Interviewer: The target is the DUF285 domain-containing protein from the Mycoplasma mycoides group: MSKVKSLYNTFAGAVSFNRNISNWVTSNVENMQGTFSRAKSFSQNLSKWDVKKVIITKDFNKEVQNTFGNENLPKFNISITYSK

The starting antibody Fv, numbered sequentially along each chain, is: VH: QVQLQQSGPELVRPGVSVKISCKGSGYTFTDAIVHWVKQSHAKSLEWIGVFLIIFDFANYNQKFKGRATMTVDKSSSTAYMELARLTSEDSAIYYCARGLFSNYNPLLPQYWGQGTSVTVSS VL: DIVLTQSPASLAVSLGQRATISCRASESLDGYVPNNVNWFQQKPGQPPKLLISADGKRASGVPARFIGSGSGTDFSLNIHPVEEDDTAMYFCQQYLFRSITFGGGTKLEIK

The two are predicted to dock like this:
Amino acid sequence: MSKVKSLYNTFAGAVSFNRNISNWVTSNVENMQGTFSRAKSFSQNLSKWDVKKVIITKDFNKEVQNTFGNENLPKFNISITYSK
Amino acid sequence: QVQLQQSGPELVRPGVSVKISCKGSGYTFTDAIVHWVKQSHAKSLEWIGVFLIIFDFANYNQKFKGRATMTVDKSSSTAYMELARLTSEDSAIYYCARGLFSNYNPLLPQYWGQGTSVTVSS
Amino acid sequence: DIVLTQSPASLAVSLGQRATISCRASESLDGYVPNNVNWFQQKPGQPPKLLISADGKRASGVPARFIGSGSGTDFSLNIHPVEEDDTAMYFCQQYLFRSITFGGGTKLEIK
């Protein structure tokens, strides 16, 4: 896990995925674009993820903001933006 | 050096399953993301799914969900894809391909196996 | 799923000239990283080989005559000058929104 530099689209479209991954080591991750895009079942608390190196968050939780958002999101230093 | 060695050709009857192996070497197996790709006789490439070894997690193309099963055996550094209820439309070359979580784009299928031909004859 | 449409389906190009292969995405890739498509070459009897990654960089060992370009929905692979060894199928590929998708492929022949 400590070697992971990108979670780009890792769980995109994973409609059944809801495993507790809050303990992952994310300290070297730079890209979280689309990581949970359309992950319809995901609702774990990721607020403790280390996101200091993250520079890309576009579509992180696209289409699932109602079920995975707010207090459960990583504490990103940059805003999440969304594609049309 | 990175190598992905696939199992040999399969000739099978309709309705059965086939299980294809993909043995990796030259990298840390658990860091890998393994893709499975179908290439039909029309040369088109179709993604079957991806297996994220470190997370023991499979994400399938919806067209193959329920028919394809991806697994790994970490002790032998081998990934598997089993395709069930075969029809003549499943006759194709099947590839495994690998990305790495240590890469900037880990889902990029950068290294490919030699392919496994599956022929479904009636 | 995002659809990648390649054109032409096949082309024949004289040795030393320019081959241009187009890939059109059904949705814009603007604002993403990477914001382009990957390009693969497949010679007869071989698996696909990465030529150009979606960040615009050539893969290790790929000659400078292979250039990927484009933005938005319109991407291209240019090969100039074309050499005998370039006879192959070429595919664009993306994993941006929902799943990995490939273009339908373009067959390049040297006449």
């Amino acid at each position: 896990m400590s070697k992971v530099k990108s979670l780009y689209n890792t769980f995109a479209g994973a409609v059944s995925f809801n495993r507790n991954i809050s303990n992952w080591v994310t300290s070297n991750v730079e890209n979280m674009q689309g990581t949970f895009s359309r992950a319809k079942s995901f609702s774990q608390n990721l607020s403790k993820w280390d996101v200091k190196k993250v520079i890309i968050t576009k579509d992180f939780n696209k289409e699932v903001q109602n079920t995975f958002g707010n207090e459960n999101l990583p504490k990103f230093n940059i805003s999440i933006t969304y594609s049309k | 050096q990175v190598q992905l060695q696939q199992s040999g050709p399969e000739l099978v009857r309709p309705g059965v399953s086939v299980k294809i192996s993909c043995k990796g070497s030259g990298y840390t197996f658990t860091d890998a993301i393994v893709h499975w790709v179908k290439q039909s006789h029309a040369k088109s490439l179709e993604w079957i799914g991806v297996f994220l070894i470190i997370f023991d997690f499979a994400n399938y193309n919806q067209k193959f969900k329920g028919r394809a099963t991806m697994t790994v055996d970490k002790s032998s550094s081998t990934a598997y894809m089993e395709l069930a209820r075969l029809t003549s439309e499943d006759s194709a070359i099947y590839y495994c391909a690998r990305g790495l979580f240590s890469n900037y784009n880990p889902l990029l299928p950068q290294y490919w196996g030699q392919g496994t031909s599956v022929t479904v004859s009636s | 799923d995002i659809v990648l449409t390649q054109s032409p389906a096949s082309l024949a190009v004289s040795l030393g000239q320019r081959a241009t292969i187009s890939c059109r995405a059904s949705e814009s890739l603007d604002g993403y990283v990477p914001n382009n498509v990957n390009w693969f070459q497949q010679k007869p009897g071989q698996p696909p080989k990465l030529l150009i990654s979606a960040d615009g960089k050539r893969a290790s060992g790929v000659p400078a005559r292979f250039i990927g370009s484009g933005s938005g929905t319109d991407f291209s692979l240019n090969i100039h000058p074309v050499e005998e060894d370039d006879t192959a199928m070429y595919f664009c590929q993306q994993y941006l929104f929902r799943s990995i998708t490939f273009g339908g492929g373009t067959k390049l022949e040297i006449k």

Designer: All structures and outcomes here are computed predictions, plausible but unconfirmed by measurement.

Interviewer: What do heavy-chain H:Ile33→Val and H:Phe55→Tyr do together with light-chain L:Tyr95→Asp?

Designer: Predicted affinity increases, and all three carry forward. In CDR-H2, H:Phe55 lies against target Met1, Phe11 and Trp24. Tyrosine keeps Trp24, meets target Val4 and hydrogen-bonds to the target's Val25 backbone, presumably through its hydroxyl. Neither H:Val33 nor L:Asp95 makes lasting contact, but no mutation can be credited alone.

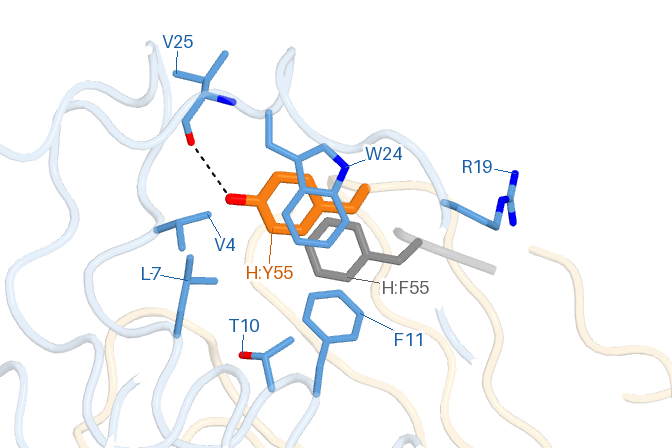
H:Phe55→Tyr, with the old side chain gray, the new one orange, and target residues including Val4, Trp24 and Val25 blue. Each close-up shows one of several predicted models, with close polar atoms joined by dashes; the discussion ignores those that don't recur across predictions.

Interviewer: What about H:Tyr55→Trp with L:Gly31→Ile?

Designer: That variant ranks far worse, with no reliable placement on the target. Tryptophan is bulkier and lacks the hydroxyl, while isoleucine may crowd CDR-L1 where glycine grazes target Arg38, Lys62 and Ser83. Either could be responsible.

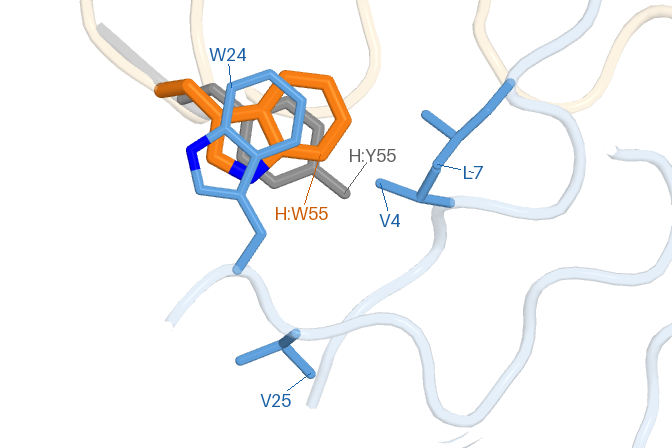
H:Tyr55→Trp laid onto the earlier pose, near target Val4, Trp24 and Val25.

Interviewer: And H:Gln110→Asp, in CDR-H3?

Designer: It is computed to be favorable and is kept. Neither residue touches the target consistently, so contacts don't explain the gain.

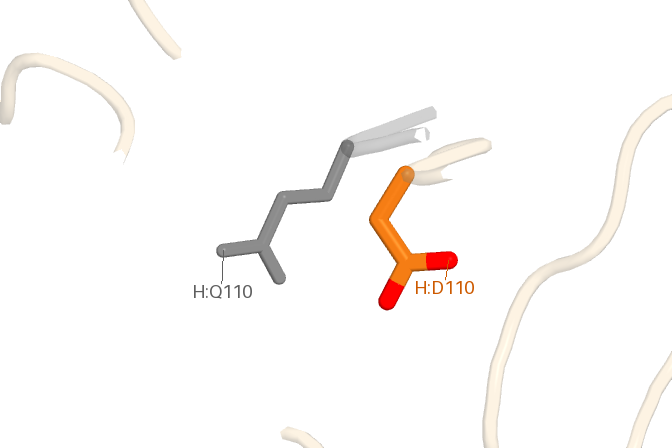
H:Gln110→Asp, with no target residue close enough to draw.

Interviewer: How do H:Leu52→Tyr and H:Ile54→Gln fare?

Designer: Predicted affinity decreases sharply. These CDR-H2 residues originally rest on target Trp24 and Val4, respectively. Now the binder shifts: tyrosine meets target Ile55, glutamine finds no stable partner, and H:Tyr55 loses its hydrogen bond. This patch seems to prefer the aliphatic pair.

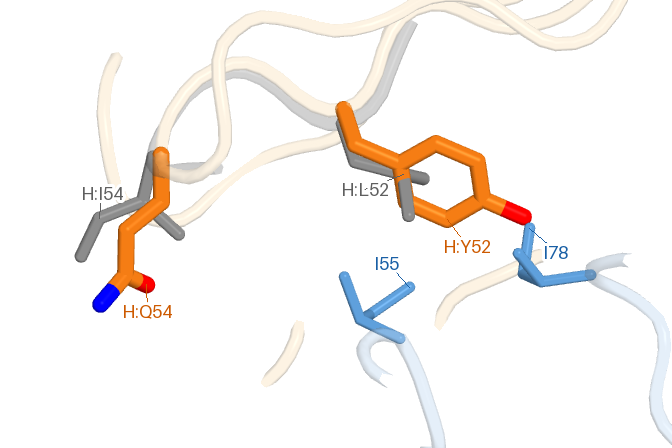
H:Leu52→Tyr and H:Ile54→Gln, with the old binder laid onto the new pose, near target Ile55 and Ile78.

Interviewer: What happens with H:Phe57→Gly?

Designer: It ranks far worse, and no binding position is clear. Glycine removes a ring that nestles among target Phe11, Phe17, Arg19 and Trp24, probably sacrificing hydrophobic burial and loosening CDR-H2.

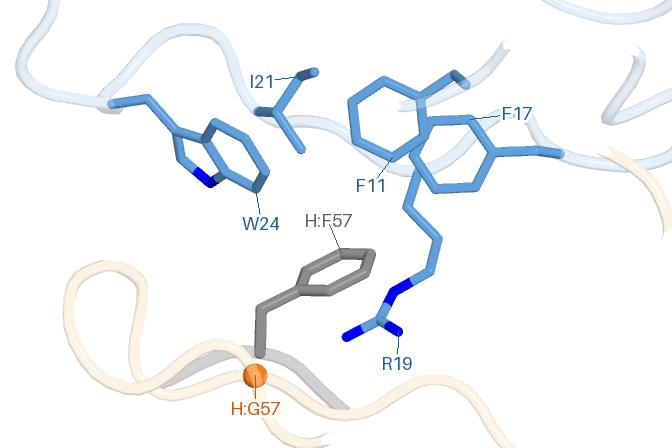
H:Phe57→Gly laid onto the earlier pose, near target Phe11, Phe17, Arg19 and Trp24.

Interviewer: And L:Arg98→Leu, in CDR-L3?

Designer: Predicted affinity increases, making this the best design so far. Arginine contacts target Gly13 and Ala14, hydrogen-bonding to the former's backbone. Leucine only brushes target Ala12 and Ala14, while L:Tyr32 gains contact with Ala12. These small nonpolar residues may suit an uncharged neighbor.

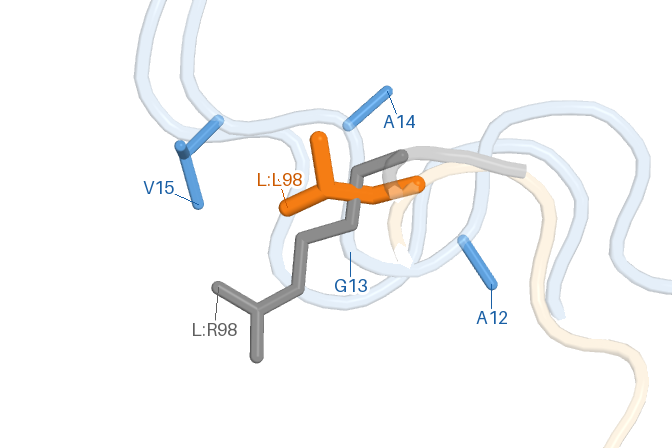
L:Arg98→Leu beside target Ala12, Gly13 and Ala14.

Interviewer: What does H:Phe101→Met do?

Designer: The variant ranks worse. This CDR-H3 position keeps its backbone hydrogen bonds to target Lys5 and Ser6 and its contact with Val4, but loses target Leu7. A flexible methionine probably covers that hydrophobic spot less fully than a ring.

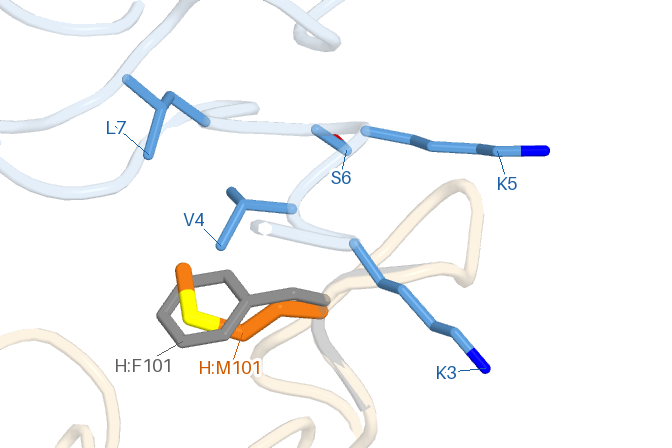
H:Phe101→Met beside target Val4, Lys5, Ser6 and Leu7.

Interviewer: And next door, H:Ser102→Tyr?

Designer: It is computed to be strongly unfavorable, leaving the binder's placement uncertain. Serine just skims target Lys3 and Lys5, and there may be no room for a ring.

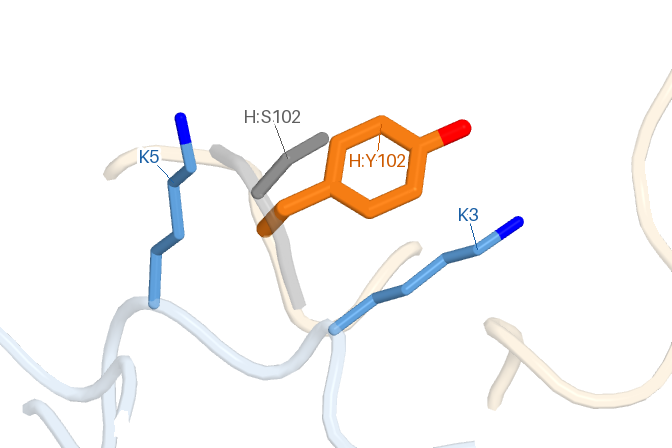
H:Ser102→Tyr near target Lys3 and Lys5.

Interviewer: Suppose H:Phe101→Met comes with H:Ser102→Thr?

Designer: Predicted affinity decreases. Threonine settles against target Lys3, but H:Asp31 loses that residue, and methionine gives up target Leu7 and the Ser6 backbone bond. CDR-L1 also loses its contact with target Ala12 and its bond to Asn9. Threonine's own effect is unclear.

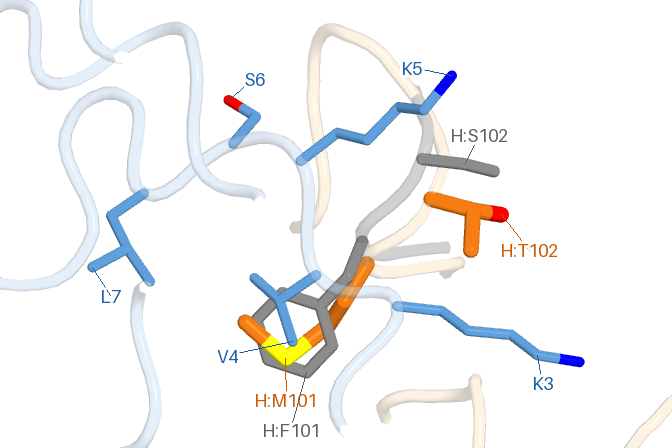
H:Phe101→Met and H:Ser102→Thr along target Lys3 through Leu7.

Interviewer: How about L:Phe97→Ser?

Designer: It ranks far worse, although this CDR-L3 ring only grazes target Ala12 and Ala14, and serine still brushes Ala12. The light chain gains hydrogen bonds elsewhere but loses one to target Asn9, while H:Leu52 and H:Tyr55 lose packing against target Trp24 and Val25, respectively. The ring may help position the wider interface.

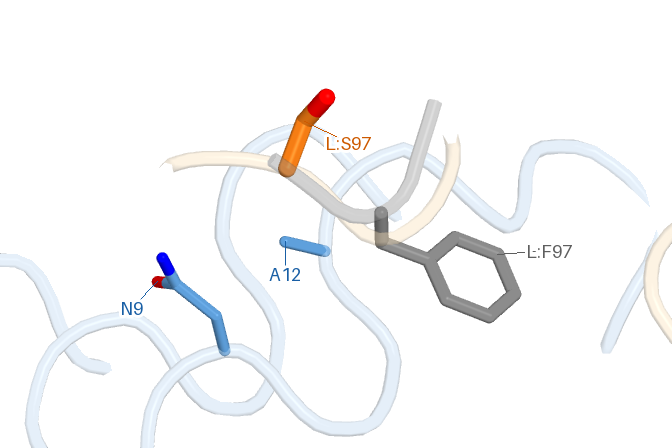
L:Phe97→Ser, with the old binder laid onto the new pose, near target Asn9 and Ala12.

Interviewer: What follows from H:Tyr104→Ser?

Designer: Predicted affinity decreases steeply. This CDR-H3 tyrosine leans on target Tyr8 and hydrogen-bonds to target Gln33. Serine, apparently too short for either, retains only the backbone bond to target Ser6.

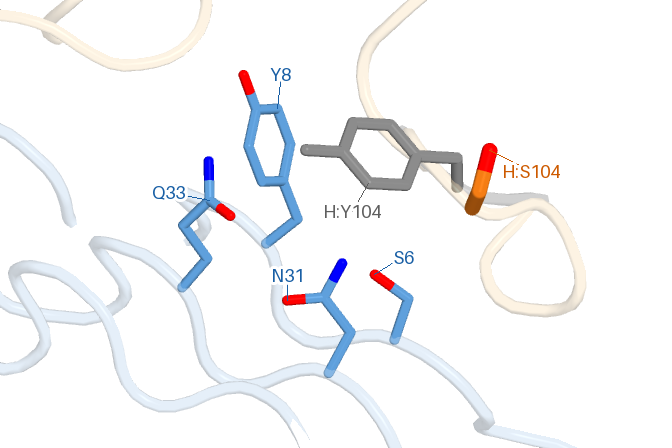
H:Tyr104→Ser near target Ser6, Tyr8 and Gln33.

Interviewer: And H:Phe101→Met combined with L:Phe97→Ser?

Designer: The pair is computed to be unfavorable. Methionine again misses target Leu7, and serine lightly touches target Ala12 and Gly13. H:Pro106 gains contact with target Tyr8, but why the penalty is milder than for the serine alone is unclear.

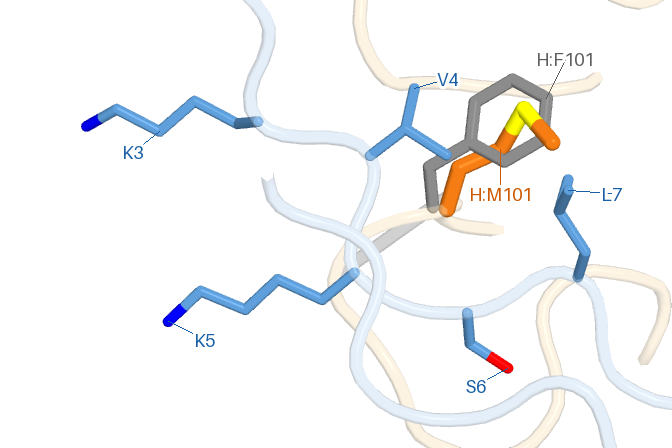
H:Phe101→Met near target Val4, Lys5, Ser6 and Leu7.

Interviewer: What about L:Pro34→Tyr, in CDR-L1?

Designer: That ranks far worse. Both residues contact target Tyr8, but neighboring L:Val33 trades its backbone hydrogen bond to target Asn9 for contact with Tyr8. Proline's rigidity may hold the loop in a useful shape.

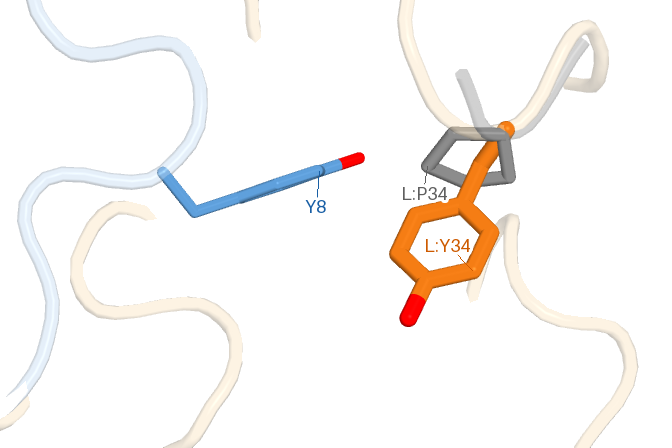
L:Pro34→Tyr beside target Tyr8.

Interviewer: How do H:Phe101→Met, H:Ser102→Thr and L:Phe97→Ser fare together?

Designer: Predicted affinity decreases. Threonine meets target Lys3, and target Arg38 gains a salt bridge from L:Glu27 and a hydrogen bond from L:Tyr32. These apparently cannot offset losing both rings and the contact with target Leu7.

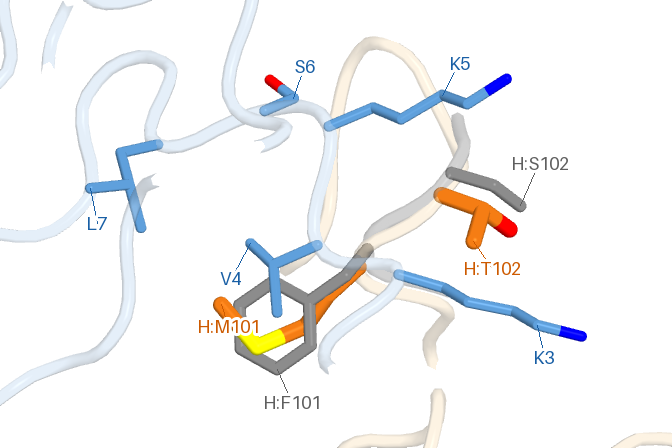
H:Phe101→Met and H:Ser102→Thr beside target Lys3 through Leu7.

Interviewer: And H:Ile54→Lys?

Designer: It is computed to be highly unfavorable, with no dependable binding geometry. Isoleucine sits against target Val4, where a charge is probably costly to bury.

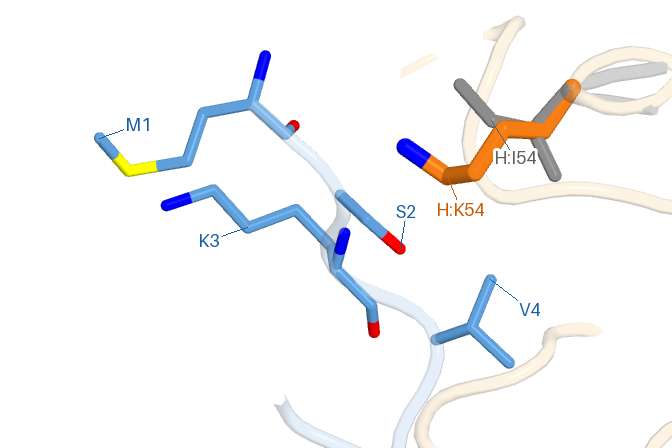
H:Ile54→Lys laid onto the earlier pose, near target Met1 through Val4.

Interviewer: What does H:Tyr104→Arg do?

Designer: It ranks worse. Arginine preserves the backbone bond to target Ser6 and contact with Tyr8, but not the bond to target Gln33. Its long side chain may partly replace the ring, which would explain a smaller penalty than serine's.

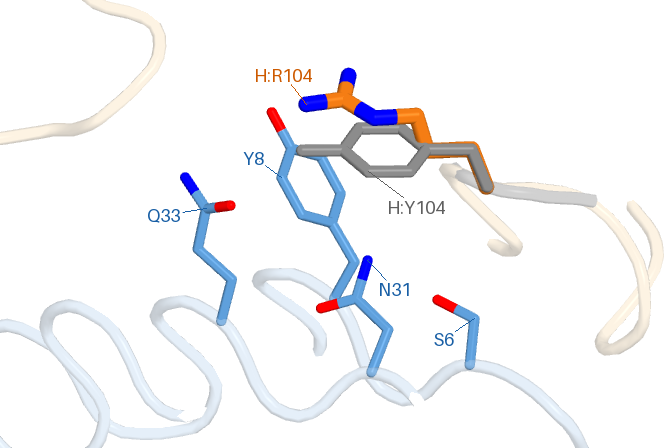
H:Tyr104→Arg near target Ser6, Tyr8 and Gln33.

Interviewer: And H:Tyr55→Arg?

Designer: Predicted affinity decreases greatly, and no convincing complex emerges. Tyrosine fits against target Val4, Trp24 and Val25 while bonding to the backbone there. A flexible, charged side chain seems poorly matched to that nonpolar surface.

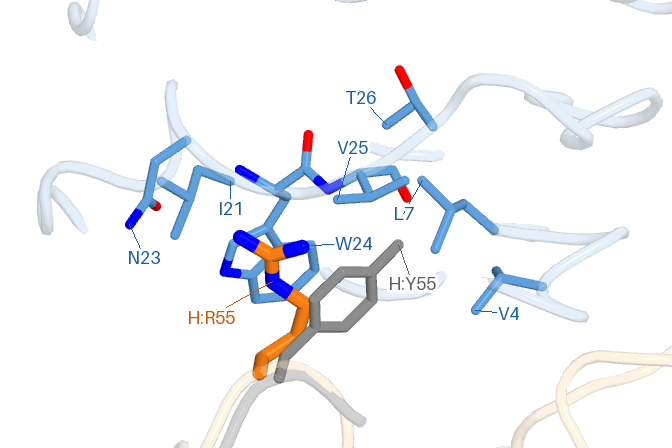
H:Tyr55→Arg laid onto the earlier pose, near target Val4, Trp24 and Val25.

Interviewer: What about H:Pro109→Met with L:Asp55→Ala?

Designer: The variant ranks better, and both mutations stay. Neither position, in CDR-H3 and CDR-L2 respectively, holds a target contact before or after. Elsewhere, L:Glu27 forms a salt bridge with target Arg38, and L:Asn36 touches and hydrogen-bonds to target Tyr8, while some contacts with target Ala12, Arg19 and Val25 disappear. The benefit may be indirect, through loop rearrangement, and cannot be assigned to either mutation.

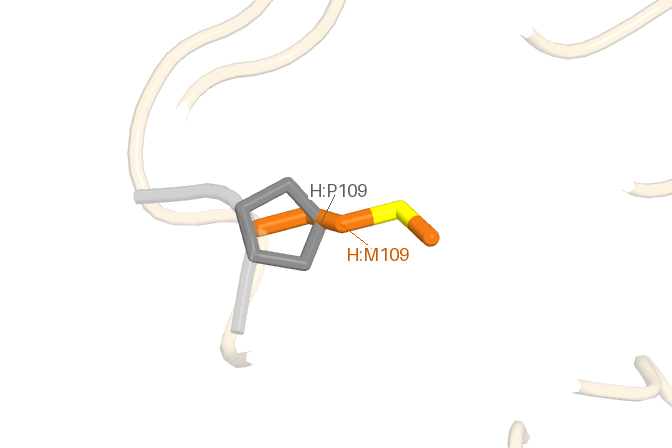
H:Pro109→Met, with no target residue close enough to draw.

Interviewer: Which design is best overall?

Designer: That one, which ranks far better than the start. It carries H:Ile33→Val, H:Phe55→Tyr, H:Pro109→Met, H:Gln110→Asp, L:Asp55→Ala, L:Tyr95→Asp and L:Arg98→Leu. Its sequence is: VH: QVQLQQSGPELVRPGVSVKISCKGSGYTFTDAVVHWVKQSHAKSLEWIGVFLIIYDFANYNQKFKGRATMTVDKSSSTAYMELARLTSEDSAIYYCARGLFSNYNPLLMDYWGQGTSVTVSS VL: DIVLTQSPASLAVSLGQRATISCRASESLDGYVPNNVNWFQQKPGQPPKLLISAAGKRASGVPARFIGSGSGTDFSLNIHPVEEDDTAMYFCQQDLFLSITFGGGTKLEIK

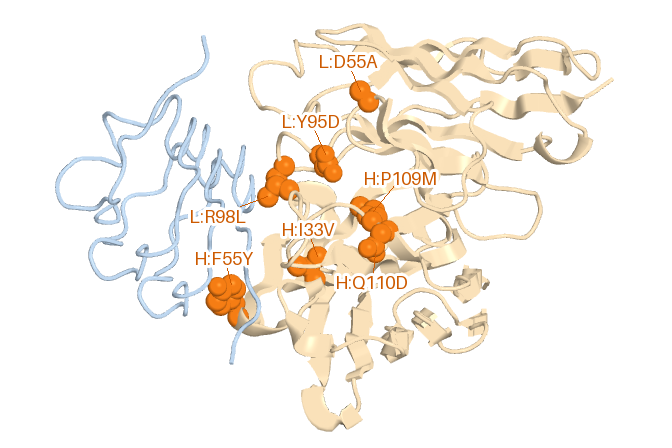
The final complex, with the target pale blue, the binder pale orange and side chains that differ from the start as orange spheres.

Interviewer: So what does this target want from a binder?

Designer: The predictions favor a hydrophobic CDR-H2 against target Val4, Phe11, Phe17 and Trp24: an aromatic H:Phe57, aliphatic H:Leu52 and H:Ile54, and H:Tyr55 reaching the target's Val25 backbone. In CDR-H3, they favor H:Phe101 beside target Val4, its backbone paired with target Lys5 and Ser6, a small residue like H:Ser102, and H:Tyr104 engaging both target Tyr8 and Gln33.

On the light chain, they favor a rigid L:Pro34 and nonpolar L:Phe97 and L:Leu98, which end up against the target stretch from Phe11 to Gly13. They disfavor positive charges replacing H:Ile54 or H:Tyr55, a bulky ring replacing H:Ser102, and stripping away those aromatic anchors. Positions outside the contact surface deserve attention too, since some predicted gains arise there.